Q: The target is the nucleoside triphosphatase YtkD from Bacillaceae: MEKFLDYNGYQVELSLGAADFQIIPKHVLVIAIYKGGWLLTRHKIRGLEFPGGKVEEGETLEEAAKRELYEETGGKASQLIRIGTYKVNQQKPFAKAIFFAEVNFLQDKGDYLETDGPQIWSGDLKSVKEDDRFSFVMKDDVVTQSLKYLCEQGFIQK

The starting design is a 90-residue minibinder: SKYLRKALFNAIQNLLQPAQSILDILEDNEDVDRLKKRLLKLIEKAKEALRKGEGKEKFDELMKEYEEIEKELKEVVKEQEEEEKRRKNQ

How does it sit on the target?

A: Every complex here is a computed model, and every outcome a prediction rather than a measurement. The binder's first two helices meet around target Ile45, and the loop between them reaches target Lys54. Each variant is compared with the reference, meaning the best design so far.

Q: Binder Ser21, in helix 1, only brushes target Phe136. What is the verdict on Ser21Asn?

A: Detrimental, by prediction. The variant has no reliable placement on the target, so contacts cannot explain why.

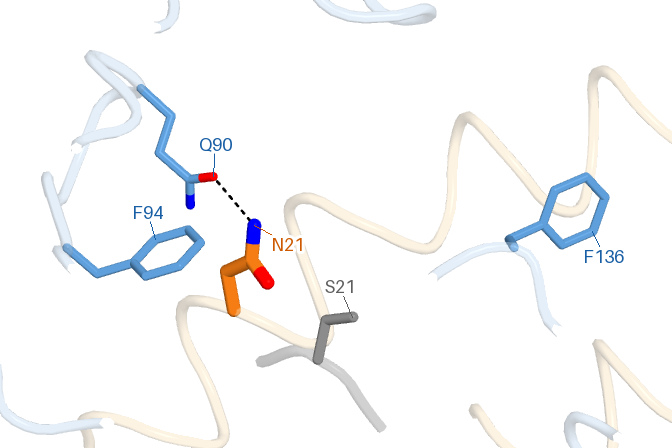
Ser21Asn, with the old side chain gray, the new one orange, and target Gln90, Phe94 and Phe136 blue. The close-ups each come from a single predicted structure, whose polar contacts are dashed; a bond that most other predictions lack is treated as absent in the text.

Q: Binder Leu16 in helix 1 grazes target Ile45, while Leu40 in helix 2 rests against target Lys44 and Ile45. Is Leu16Ile with Leu40Ile deleterious to binding?

A: Yes, it is predicted to be highly deleterious, and no convincing pose emerges. Branching nearer the backbone may spoil the fit, though neither swap can be blamed alone.

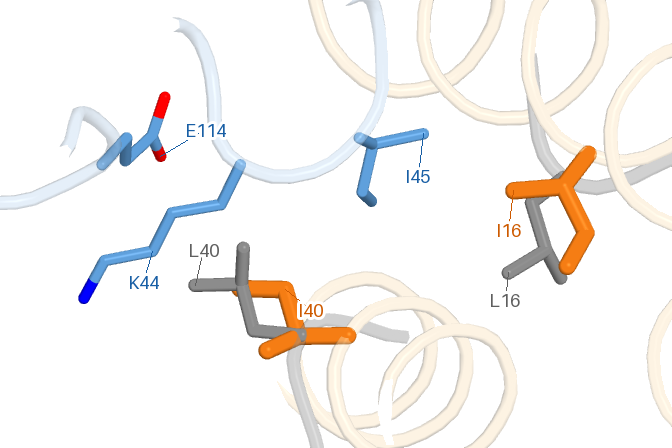
Leu16Ile and Leu40Ile, with target Lys44, Ile45 and Glu114.

Q: Binder Gln17, in helix 1, lies against target Ile45, Arg46 and Phe136. Could Gln17Val give a tighter hold?

A: No, the predicted hold is far looser, and the pose is uncertain. In this design, valine may not make up for glutamine's reach.

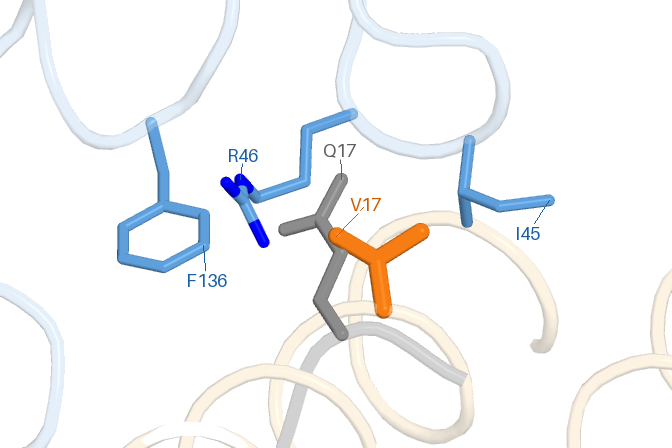
Gln17Val, with target Ile45, Arg46 and Phe136.

Q: Binder Gln20, in helix 1, touches target His43 and Ile45. Does binding get worse or better with Gln20Phe?

A: Far better, the prediction says. Phe20 keeps both contacts and adds target Glu114, which also gains a salt bridge with binder Lys36. The broad ring probably covers this patch more fully. This variant becomes the reference.

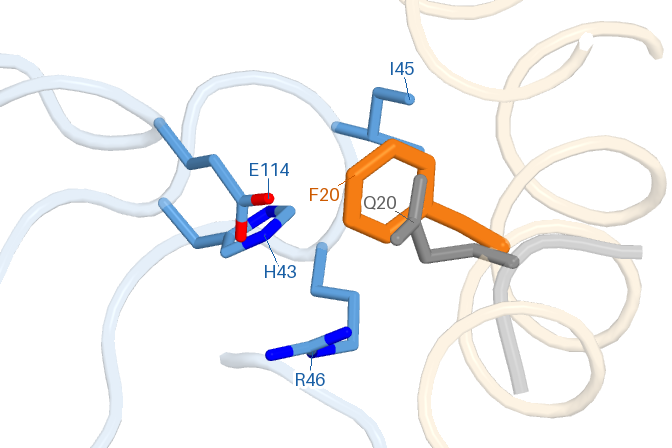
Gln20Phe, with target His43, Ile45, Arg46 and Glu114.

Q: Binder Asp28, in the loop, forms a salt bridge with target Lys54, and Ile43 in helix 2 leans on target Ile45. Is Asp28Ile with Ile43Asp predicted to improve on the reference?

A: No, it is a large step backward, with no dependable pose. Removing the salt bridge or putting a charge against a nonpolar side chain could each be responsible.

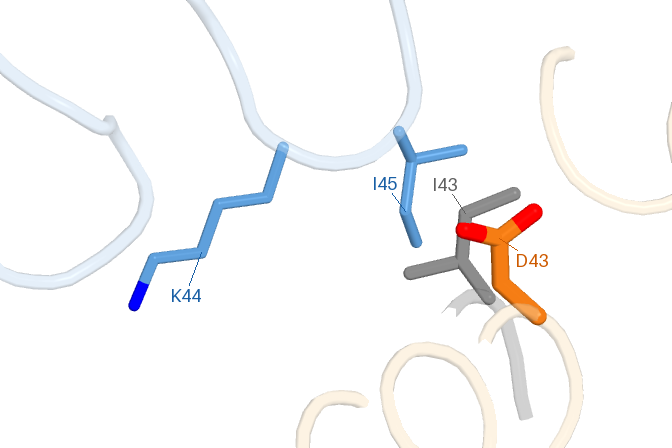
Ile43Asp, with target Lys44 and Ile45.

Q: Binder Lys47, in helix 2, hydrogen-bonds to the backbone of target Lys44. Verdict on Lys47Arg?

A: Neutral in the models. Arginine makes the same bond, so either donor seems to serve. Lys47 stays.

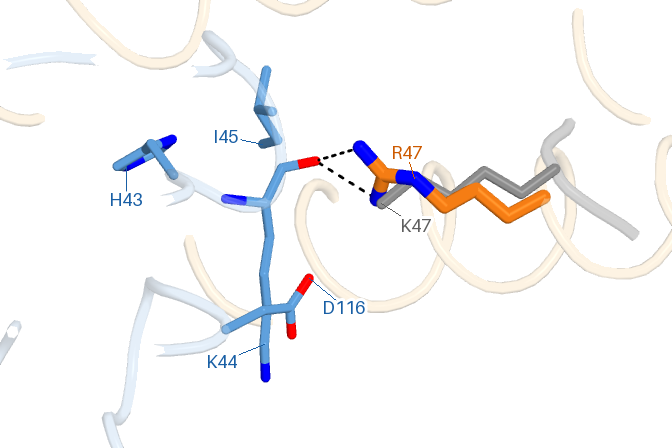
Lys47Arg, with target His43, Lys44, Ile45 and Asp116.

Q: Binder Ile25, at the end of helix 1, sits against target Phe94. Is Ile25Asp deleterious?

A: Yes, the predicted harm is large. Aspartate leaves target Phe94 and only skims target Lys54 and Gln90, while binder Asp24 loses a backbone hydrogen bond to target His27. The target's ring probably needs a nonpolar partner.

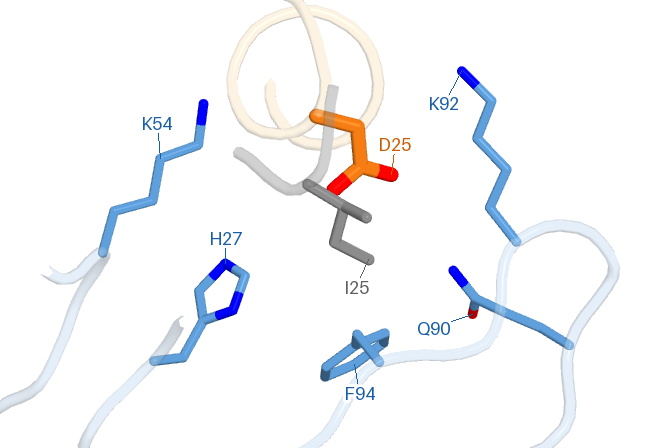
Ile25Asp, with target His27, Lys54, Gln90, Lys92 and Phe94.

Q: Binder Glu81, in helix 3, hardly reaches target Gln91. Could Glu81Lys tighten the hold?

A: No, the computed hold stays similar. Lys81 hydrogen-bonds to target Gln91, and target Asp116 gains a salt bridge with binder Lys47 but also nears the like charge of binder Glu44. These effects may be small or may cancel, and the swap is not kept.

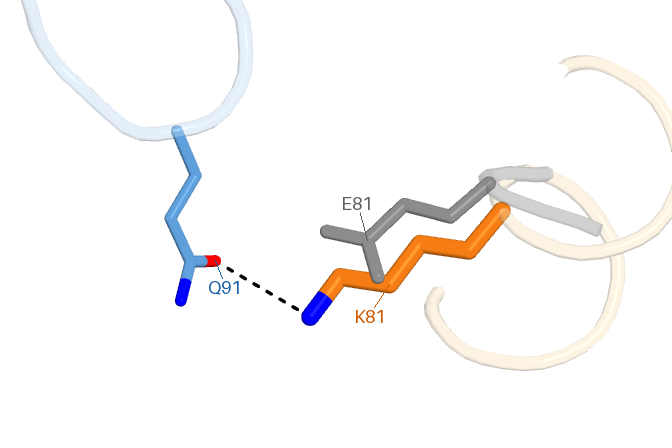
Glu81Lys, with target Gln91.

Q: Back at binder Ile43, against target Ile45, is binding worse or better with Ile43Gln?

A: Far worse, according to the prediction. The placement is unreliable, but a polar amide is plausibly a poor partner for the target's isoleucine.

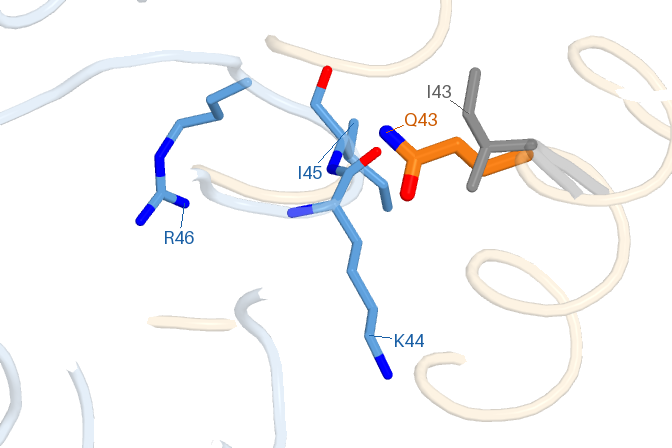
Ile43Gln laid onto the earlier design's pose, with target Lys44, Ile45 and Arg46.

Q: Binder Glu27, in the loop, makes only glancing contact with target Lys92. Is Glu27Asp predicted to be an improvement?

A: Yes, an improvement. Asp27 forms a salt bridge with that lysine, presumably because the shorter side chain positions the same charge better. It joins Phe20 in the reference.

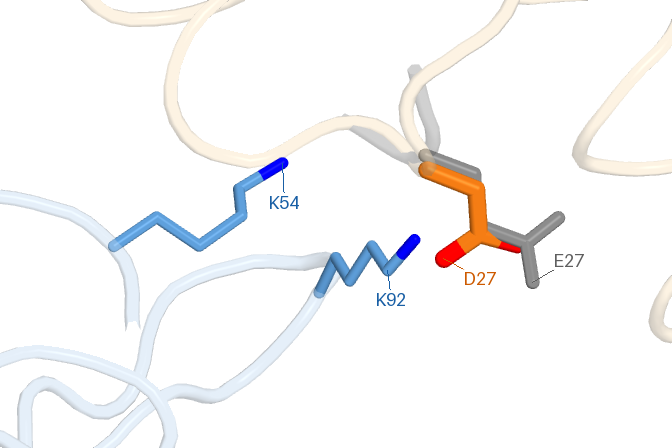
Glu27Asp, with target Lys54 and Lys92.

Q: Binder Leu40 rests on target Lys44 and Ile45. What is the verdict on Leu40Val?

A: Strongly detrimental, as modelled. Valine scarcely reaches either residue and is probably too short to fill the space.

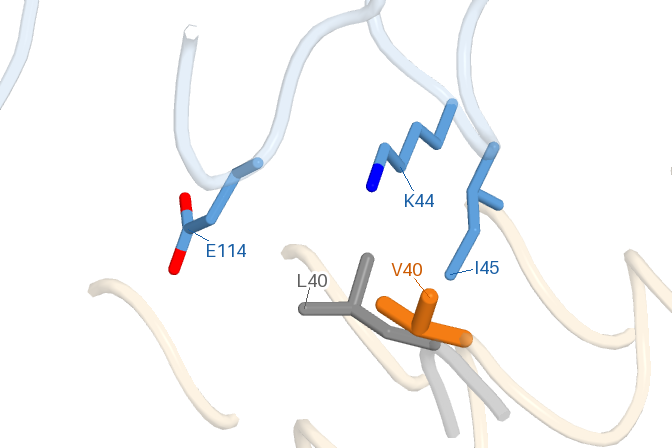
Leu40Val, with target Lys44, Ile45 and Glu114.

Q: Binder Gln17 now touches target Ile45 and Arg46, while binder Met63, in helix 3, has no consistent target contact. Is Gln17Val with Met63Phe deleterious?

A: No, it is predicted to be advantageous, and both swaps enter the reference. Val17 keeps those contacts and adds target Phe136, while Phe63 still lacks a steady target partner. Gln17Val fared badly in the starting design, so the difference may come from Phe63 or from having Phe20 and Asp27 in place. Neither swap earns the credit alone.

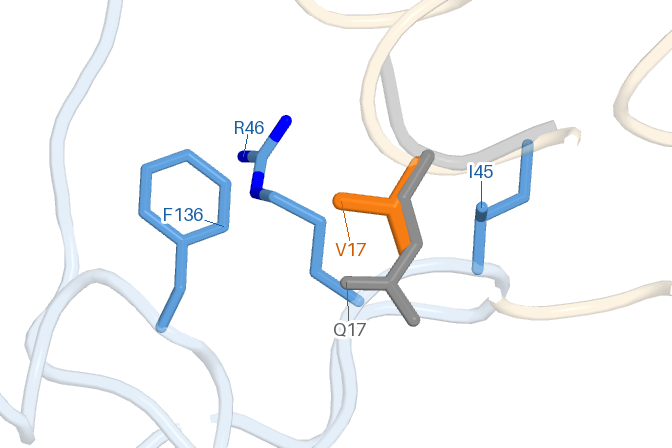
Gln17Val, with target Ile45, Arg46 and Phe136.

Q: Could Ile43Met, at the binder position leaning on target Ile45, give a tighter hold?

A: No, the hold is expected to stay similar. Methionine keeps the contact, which suggests that another sizeable nonpolar side chain will do. Ile43 stays.

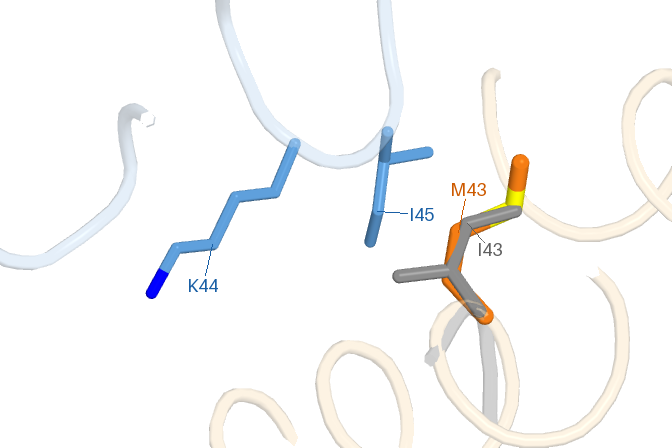
Ile43Met, with target Lys44 and Ile45.

Q: Binder Phe20 covers target His43, Ile45 and Glu114. Does binding get worse or better on going back with Phe20Gln?

A: Far worse in the models. Glutamine gives up target Glu114, and binder Ile25 loses touch with target Lys92. The ring appears to matter in this background too.

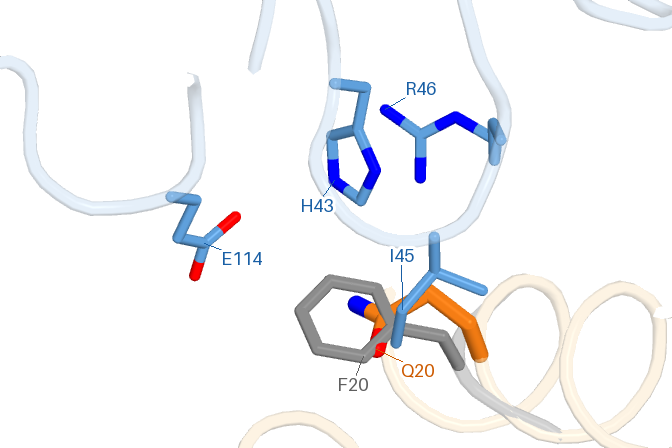
Phe20Gln, with target His43, Ile45, Arg46 and Glu114.

Q: Binder Val17 contacts target Ile45, Arg46 and Phe136. Binder Asp24, also in helix 1, has a salt bridge with target Arg46 and backbone hydrogen bonds to target His27 and Lys54, and lies near the like charge of target Glu114. Is Val17Asn with Asp24Asn predicted to improve on the reference?

A: No, it is a large step backward. Asn17 touches only target Arg46, and Asn24 keeps only the bond to target Lys54. The lost packing and polar bonds probably outweigh any relief from repulsion, but the swaps' shares cannot be separated.

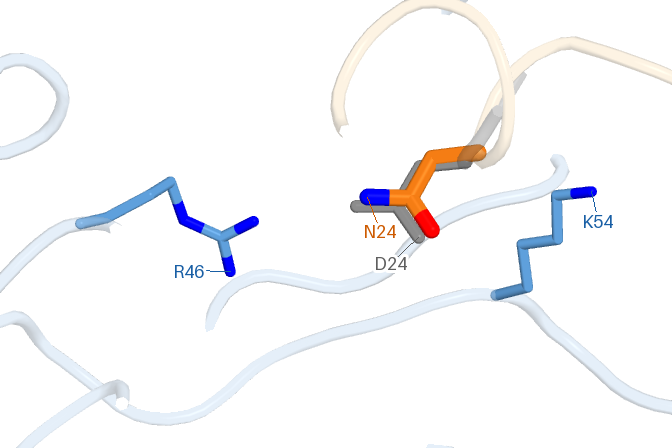
Asp24Asn, with target Arg46 and Lys54.

Q: Where binder Ile43 meets target Ile45, what is the verdict on Ile43Ala?

A: Detrimental, by prediction. Alanine still touches target Ile45, but binder Val17 loses contact with target Arg46. A methyl group likely offers suitable chemistry with too little bulk.

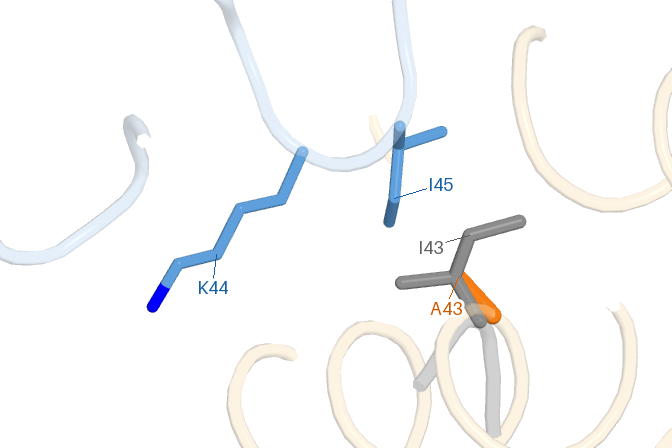
Ile43Ala, with target Lys44 and Ile45.

Q: Which design is best overall?

A: The one carrying Gln17Val, Gln20Phe, Glu27Asp and Met63Phe. Its interface is modelled with confidence, and it is predicted to bind far better than the start: SKYLRKALFNAIQNLLVPAFSILDILDDNEDVDRLKKRLLKLIEKAKEALRKGEGKEKFDELFKEYEEIEKELKEVVKEQEEEEKRRKNQ

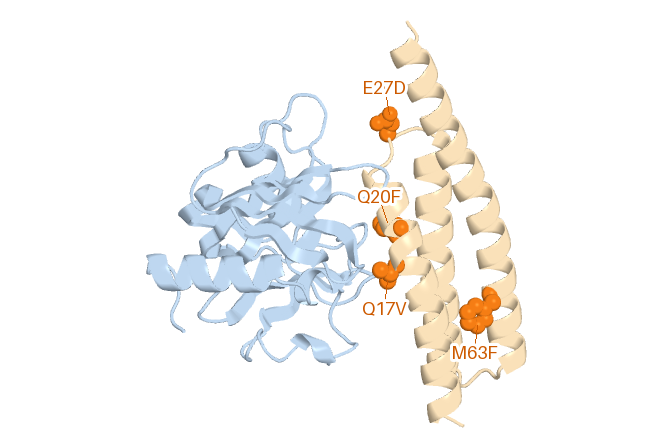
The final complex, with the target pale blue, the binder pale orange, and side chains that differ from the start as orange spheres.

Q: What does this target want from a binder?

A: The predictions favor nonpolar cover around target Ile45: phenylalanine at binder position 20, leucine at 40, and isoleucine or methionine at 43. Valine at 17 is supported only alongside the other retained swaps. Binder Ile25 supplies a nonpolar partner for target Phe94.

Around that packing, they favor binder Asp27 paired with target Lys92, although that salt bridge is absent from the final model, where binder Glu84 takes the lysine. Binder Asp24 and Asp28 pair with target Arg46 and Lys54 and seem worth keeping, though neither is changed alone. Lysine or arginine serves at binder position 47.

On the binder, the predictions argue against polar side chains at 20, 25 and 43, smaller ones at 40 and 43, and asparagine at 21.